The starting design is a 75-residue minibinder that lays its second and third helices against a helix of its target, a DUF5675 domain-containing protein from Cyclobacteriaceae. Every structure and binding outcome here comes from computer prediction, not experiment.

Target: MLLHLEREYWPGGTNGTIRIEGYKICHTVERPWNRNSPDSCIPEGIYQLHREYNETWGWHLCIENVSGRGKVRILPDNCSVDREPKIAPVSRLVGEGRGSQSKHAFEKLKEVIYSILDQKEDALLEIRSFPDAALNLVQFERAWMD

Starting design: MTKEERLKLAEKKYEEALKAADEYAKKNGLKSPKVKMIIFLLAFLDFVFDEDDDDDDDEDLYAAAASLAKSLFNR

Structure prediction before any mutation:
Amino acid sequence: MLLHLEREYWPGGTNGTIRIEGYKICHTVERPWNRNSPDSCIPEGIYQLHREYNETWGWHLCIENVSGRGKVRILPDNCSVDREPKIAPVSRLVGEGRGSQSKHAFEKLKEVIYSILDQKEDALLEIRSFPDAALNLVQFERAWMD
Amino acid sequence: MTKEERLKLAEKKYEEALKAADEYAKKNGLKSPKVKMIIFLLAFLDFVFDEDDDDDDDEDLYAAAASLAKSLFNR
Repeated sequence: MLLHLEREYWPGGTNGTIRIEGYKICHTVERPWNRNSPDSCIPEGIYQLHREYNETWGWHLCIENVSGRGKVRILPDNCSVDREPKIAPVSRLVGEGRGSQSKHAFEKLKEVIYSILDQKEDALLEIRSFPDAALNLVQFERAWMD
Repeated sequence: MTKEERLKLAEKKYEEALKAADEYAKKNGLKSPKVKMIIFLLAFLDFVFDEDDDDDDDEDLYAAAASLAKSLFNR
């Protein structure tokens, strides 16, 4: 199954929305784009999602084989300026790289992706943007502040 | 409403989430039962959980709700 993460690039962070077949699942926050440097959000493209477990974060999601990066995690966080670059599900966007109710969005996304994987289907995430999404800071600011 | 009461209500009203998922699938030309199940799961979880209520939002409850939704879809 193919999911779409549609991004909007801002100086303070990268905001997004995840949909399946046009049906919204959640929003996201990530670090600003910085040419795929170690502290950047990852390049646009199609990625395979996997289950991941460790003792620090428990069960979550990851992307393997990101060009120049290795593994990138999907973890709950309301702010994209944390130490490790990640994709953070959020229920609402409240600023550049900032959201709210990340735990709710993360658990919902996790159960959806785990259910896809339980059906023995691949879960693919296409990360993309439209040309006007990064240039419309004033309009985007008004939409979430209003 | 407690999380247990929400789950019981959701189980009694699951047909509303199923109907919403079927209507969405029809409107968008989605024929896959697997895709319909995922959309039903989303609608069901949105009914059970209020995004503004963090106190009821633990991992075990999301997993239980998702398991119940899958069971109801395959009924």

The binder's Ile38, Leu41 and Leu42 cover a largely nonpolar target patch that includes Met1, Ile20, Tyr23, Ile25, Val112 and Ile116. Nearby, the binder's Asp46 pairs with the target's Lys108. Each design below alters the parent, the best binder so far. Substituted residues belong to the binder, and their contact partners to the target.

## Design 1

Phe49 grazes His104, Glu51 packs against it, Asp52 pairs with Arg92, and Asp54 brushes Gln101. Are the loop substitutions p.Phe49Glu, p.Glu51Ala, p.Asp52Gln and p.Asp54Val expected to weaken or strengthen association?

Prediction: They weaken it. Glu49 pairs with Lys108 and Val54 meets His104, but positions 51 and 52 lose contact. The new interactions may not repay those lost.

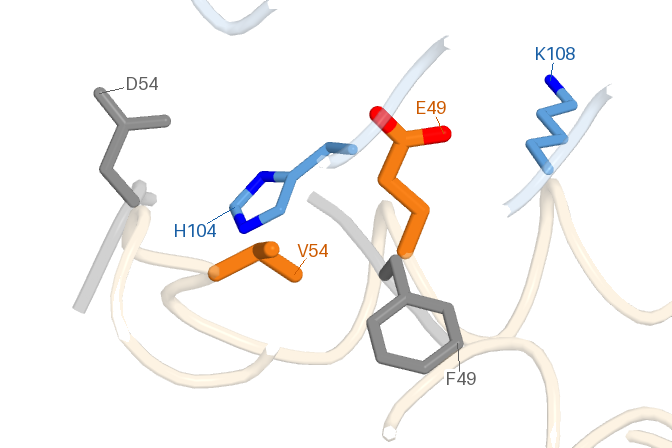
Close-up of p.Asp54Val and p.Phe49Glu near target His104 and Lys108, with old side chains gray (overlaid on the new pose), new ones orange and target residues blue. These views use one predicted model apiece and draw its polar contacts as dashes; the text follows the consensus of the predictions, so the two can differ.

## Design 2

Tyr24 hydrogen-bonds to the backbone from Glu21 to Tyr23, Phe49 grazes His104, Ala63 grazes Glu111, and Lys70 engages Ser115 and Asp118. Good or bad for modelled binding: p.Tyr24Asn, p.Phe49Tyr, p.Ala63Lys and p.Lys70Gln?

Prediction: Bad. Tyr49 hydrogen-bonds to Gln101, but Asn24 loses the backbone bonds, probably for lack of reach, and uncharged Gln70 loses the salt bridge.

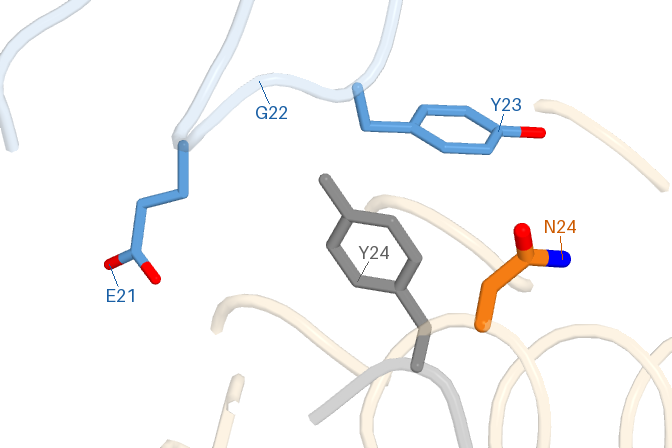
p.Tyr24Asn beside target Glu21, Gly22 and Tyr23.

## Design 3

Met37 rests on Gln119, while Glu59 pairs with Lys110 but lies close to Glu107. With p.Met37Phe and p.Glu59Ala, is the predicted binder stronger or weaker than the parent?

Prediction: Stronger, and it becomes the parent. Both new side chains make only glancing contact, while the binder's Asp46 gains a hydrogen bond to His104. Relieving repulsion from Glu107 may outweigh the lost salt bridge, though neither substitution is tested alone.

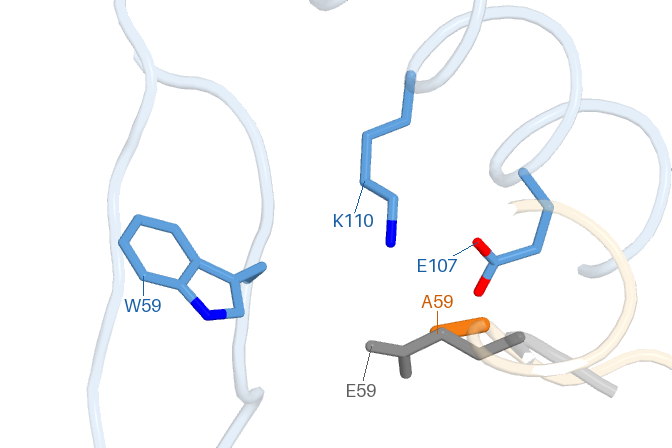
p.Glu59Ala with the target's Trp59, Glu107 and Lys110.

## Design 4

Leu30 leans on Glu21, and Ile38 on Met1, Ile20 and Val112. How would p.Leu30Met and p.Ile38Val change the computed interaction?

Prediction: They would weaken it greatly. Met30 hardly reaches Glu21, and Val38 touches Met1 and Ile116 but not Ile20 or Val112. The shorter valine may underfill the nonpolar patch.

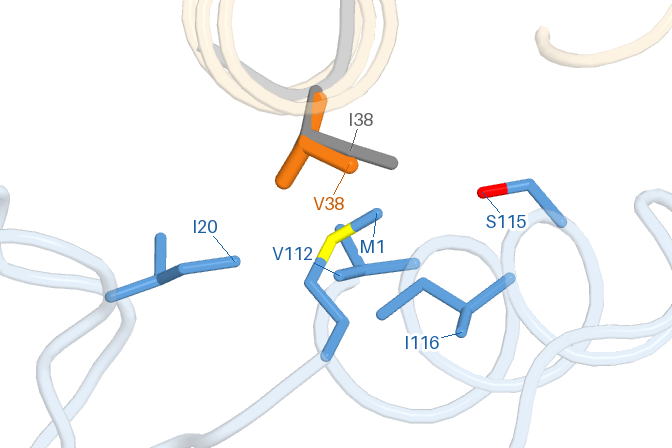
p.Ile38Val among target Met1, Ile20, Val112, Ser115 and Ile116.

## Design 5

Lys34 forms a salt bridge with Glu121, and Phe49 lies against Gln101 and His104. Do p.Lys34Ser and p.Phe49Tyr weaken or strengthen the modelled association?

Prediction: Neither, so the parent stays. Ser34 gives up the bridge, while Tyr49 keeps the ring's packing and hydrogen-bonds to Gln101. The effects may be small or may cancel.

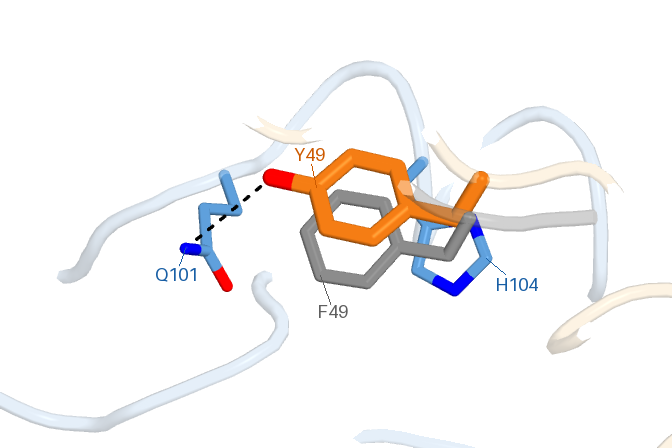
p.Phe49Tyr beside target Gln101 and His104.

## Design 6

Ile38 sits on Met1, Ile20 and Val112, and Asp54 on Gln101. Good or bad for predicted binding: p.Ile38Tyr and p.Asp54Tyr?

Prediction: Bad. Tyr38 trades Val112 for Ser115 and Ile116. Tyr54 settles on Lys103 and His104, while the binder's Phe49 loses its packing. Position 38 may need isoleucine's particular shape, or the loop rearrangement may be costly.

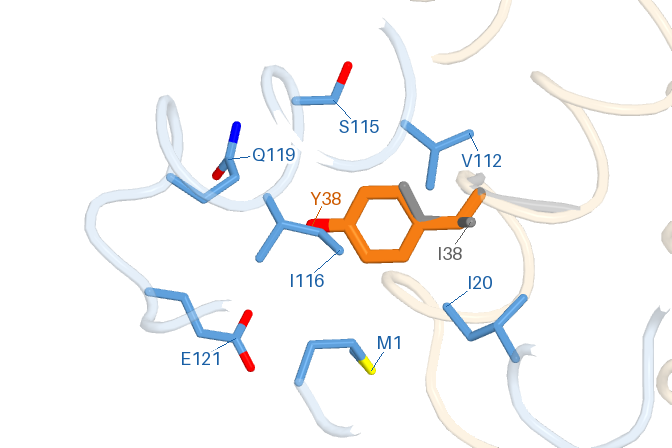
p.Ile38Tyr among target Met1, Ile20, Val112, Ser115, Ile116, Gln119 and Glu121.

## Design 7

Leu41 touches Val112, Leu42 nestles among Tyr23, Ile25, Lys108 and Val112, Leu45 lines Lys108, and Lys70 pairs with Asp118. Do p.Leu41Phe, p.Leu42Arg, p.Leu45Tyr and p.Lys70Phe give a stronger or weaker predicted binder?

Prediction: Much weaker. The model finds no reliable placement, so new contacts cannot be assigned. A positive charge in the nonpolar patch, flanked by bulkier rings, plausibly spoils the fit.

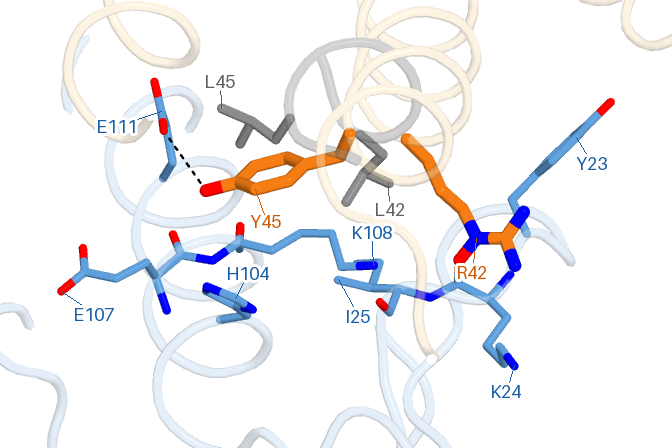
p.Leu42Arg and p.Leu45Tyr with target Tyr23, Lys24, Ile25, His104, Glu107, Lys108 and Glu111.

## Design 8

Leu45 lies along Lys108, and Glu51 skims Gln101. How would p.Leu45Lys and p.Glu51Met change the modelled interaction?

Prediction: They would weaken it sharply. Lys45 gains a salt bridge to Glu111, but Met51 finds no partner, and the binder's Leu41 leaves Val112. Lysine may be a poor neighbor for the positively charged Lys108.

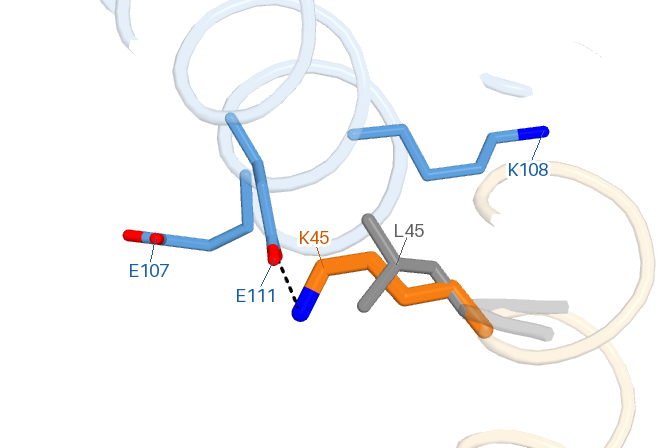
p.Leu45Lys near target Glu107, Lys108 and Glu111.

## Design 9

Glu51 skims Gln101, while Tyr62 packs against His104 and Glu107 and hydrogen-bonds to the histidine. Are p.Glu51Asp and p.Tyr62Phe expected to weaken or strengthen association?

Prediction: They weaken it. Asp51 makes no lasting contact. Phe62 keeps the packing and adds Lys108, but loses the hydrogen bond, suggesting that the hydroxyl matters.

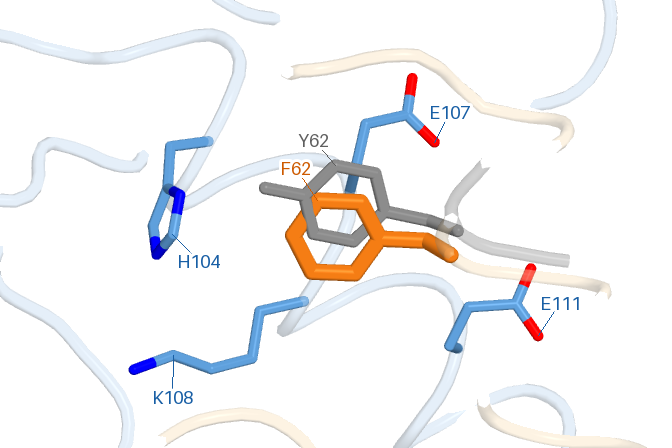
p.Tyr62Phe with target His104, Glu107, Lys108 and Glu111.

## Design 10

In the binder's third helix, Ala63 grazes Glu111 and Ala66 packs against it. Good or bad for computed binding: p.Ala63Asp and p.Ala66Glu?

Prediction: Very bad. Neither new residue holds contact with the target. Repulsion from Glu111 is a likely cause, especially at the more closely packed position 66.

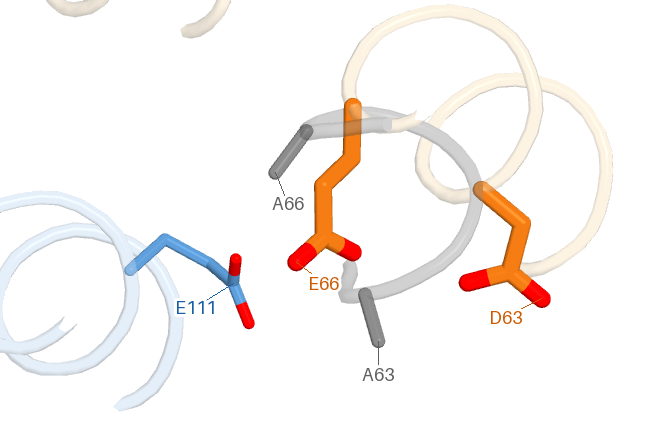
p.Ala66Glu and p.Ala63Asp with target Glu111.

## Design 11

Lys34 pairs with Glu121, and Ser67 has no stable partner. Do p.Lys34Ser and p.Ser67Ala make the modelled binder stronger or weaker?

Prediction: Weaker. Ser34 hydrogen-bonds to Glu121, and Ala67 stays clear of the target. Since p.Lys34Ser is tolerated in design 5, these contacts offer no clear explanation.

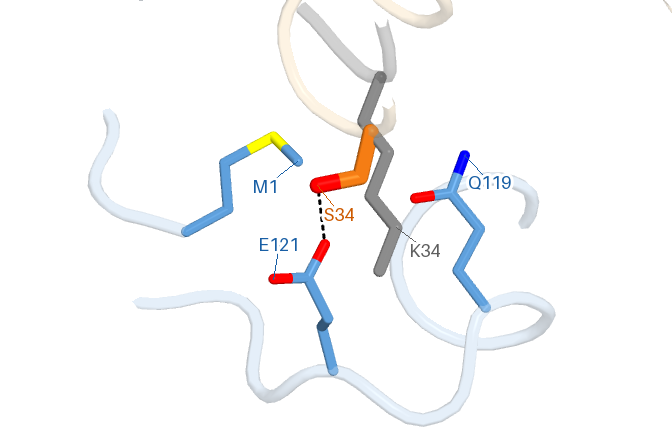
p.Lys34Ser near target Met1, Gln119 and Glu121.

## Design 12

Leu30 meets Glu21, Lys34 pairs with Glu121, Phe49 covers Gln101 and His104, and Ala59 lightly touches Glu107, Lys110 and Glu111. How would p.Leu30Asp, p.Lys34Ala, p.Phe49Leu and p.Ala59Asp change the predicted interaction?

Prediction: They would weaken it greatly. Asp30 leaves Glu21, Ala34 loses the bridge, and Leu49 keeps only His104. Asp59 returns a negative charge to Glu107's vicinity. That repulsion fits design 3, although any of these substitutions could contribute.

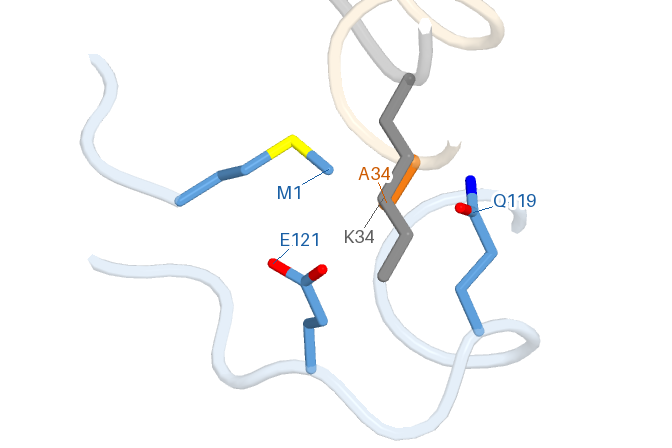
p.Lys34Ala near target Met1, Gln119 and Glu121.

## Design 13

Leu42 contacts Tyr23, Ile25, Lys108 and Val112, Ala43 grazes Tyr23, Phe49 covers Gln101 and His104, and Glu51 skims Gln101. Do p.Leu42Ile, p.Ala43Ile, p.Phe49Tyr and p.Glu51Pro weaken or strengthen the computed association?

Prediction: They strengthen it, and this design becomes the parent. Ile42 retains its partners except Lys108, Ile43 packs against Tyr23, and Tyr49 preserves the ring contacts. Pro51 has no steady partner but may stiffen the loop, where the binder's Asp57 now meets Lys103. Fuller nonpolar cover of Tyr23 is a plausible benefit, though no substitution is isolated.

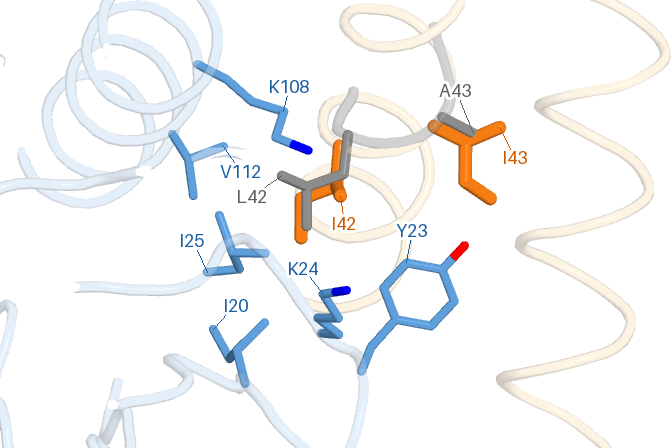
p.Leu42Ile and p.Ala43Ile among target Ile20, Tyr23, Lys24, Ile25, Lys108 and Val112.

## Design 14

Leu30 rests on Glu21, and Asp54 now lacks a steady partner. Good or bad for modelled binding: p.Leu30Phe and p.Asp54Leu?

Prediction: Bad. Phe30 keeps Glu21 and Leu54 brushes Gln101, but the binder's Asp46 and Asp57 lose hydrogen bonds to His104 and Lys103, respectively. A nonpolar residue at 54 may unsettle the acidic loop.

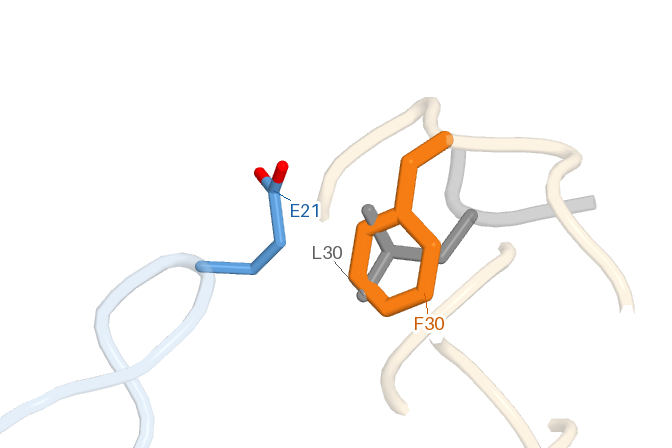
p.Leu30Phe beside target Glu21.

## Design 15

Lys34 touches Gln119 and pairs with Glu121, while Phe37 grazes Ser115 and Gln119. Do p.Lys34Ser and p.Phe37Tyr give a stronger or weaker predicted binder?

Prediction: Neither; it is about level with the parent, which stays. Ser34 loses the bridge, and Tyr37 makes the same light contacts as phenylalanine. Both positions appear peripheral.

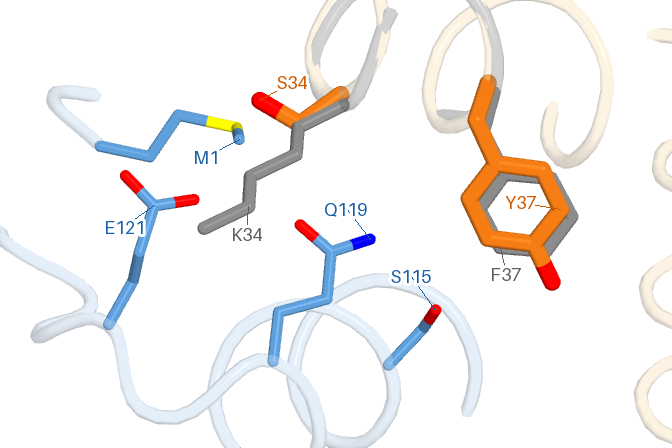
p.Lys34Ser and p.Phe37Tyr near target Met1, Ser115, Gln119 and Glu121.

## Design 16

Lys34 engages Gln119 and Glu121, and Asp56 has no lasting contact. How would p.Lys34Ser and p.Asp56Glu change the computed interaction?

Prediction: They likely wouldn't change it, and neither is kept. Glu56 just reaches Lys103, while the binder's Asp57 releases it. The salt bridge from position 34 again seems dispensable, perhaps because water competes for exposed charges.

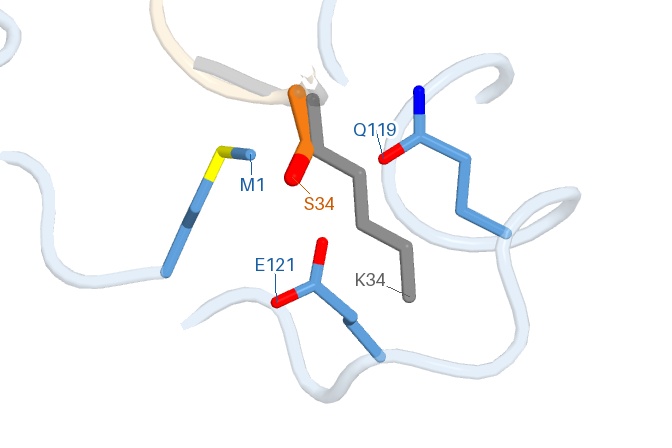
p.Lys34Ser with target Met1, Gln119 and Glu121.

## Design 17

Leu30 leans on Glu21, and Ala63 grazes Glu111. Are p.Leu30Val and p.Ala63Glu expected to weaken or strengthen association?

Prediction: Neither, so the parent stands. Val30 still packs against Glu21, and Glu63 only brushes Glu111. Tolerance of an acid here points toward position 66 as the trouble in design 10, although the acid and the parent differ.

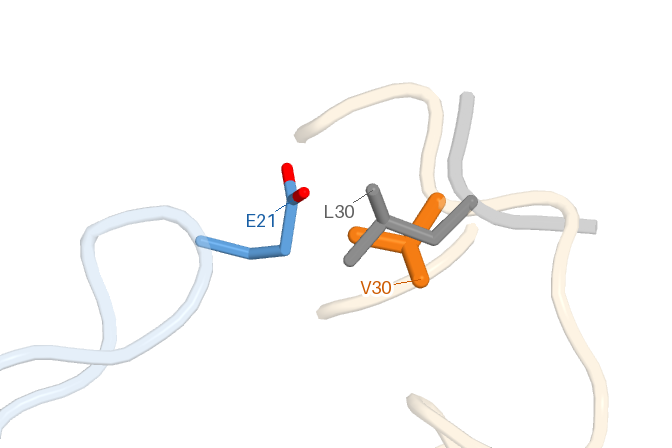
p.Leu30Val beside target Glu21.

## Design 18

Tyr49 covers Gln101 and His104, and Asp57 touches Lys103, hydrogen-bonding through its backbone. Good or bad for predicted binding: p.Tyr49Phe and p.Asp57Glu?

Prediction: Neither, and the parent is retained. Phe49 keeps the same partners, while Glu57 packs against Lys103 and His104 without the backbone bond. The ring at 49 seems to matter more than its hydroxyl.

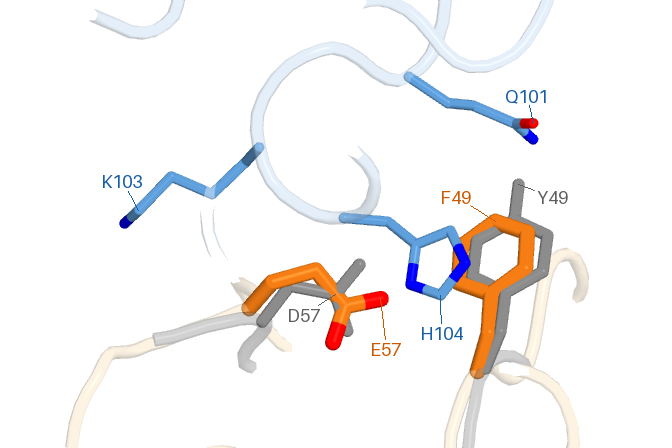
p.Tyr49Phe and p.Asp57Glu near target Gln101, Lys103 and His104.

## What the target wants

Design 13 is the best overall, with a confidently modelled interface and better predicted binding than the start. It carries p.Met37Phe, p.Leu42Ile, p.Ala43Ile, p.Phe49Tyr, p.Glu51Pro and p.Glu59Ala.

Final design: MTKEERLKLAEKKYEEALKAADEYAKKNGLKSPKVKFIIFLIIFLDFVYDPDDDDDDDADLYAAAASLAKSLFNR

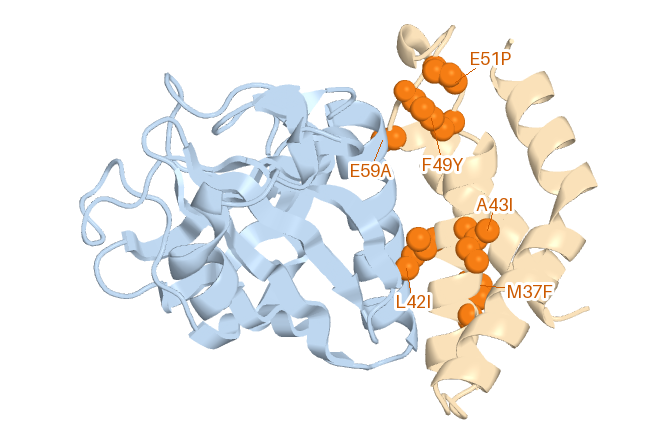
The final complex, with the target pale blue, the binder pale orange and side chains that differ from the start as orange spheres.

Because the substitutions come in groups, the lessons for single positions are inferences. The predictions favor aliphatic side chains along the binder's second helix: isoleucine at 38, 42 and 43 and leucine at 41 and 45, covering the target's nonpolar patch and the stem of its Lys108. Around this core, they favor the binder's Tyr24 bonding to the target backbone, Tyr62 bonding to His104, Asp46 pairing with Lys108, and an aromatic ring at 49 against Gln101 and His104.

Facing the target's Glu107 and Glu111, they favor small, uncharged residues at binder positions 59 and 66. Positions 34, 37 and 63 appear more forgiving. The predictions argue against acids at 59 or 66, positive charges at 42 or 45, a smaller or bulkier residue at 38, and nonpolar replacements for the binder's Asp54.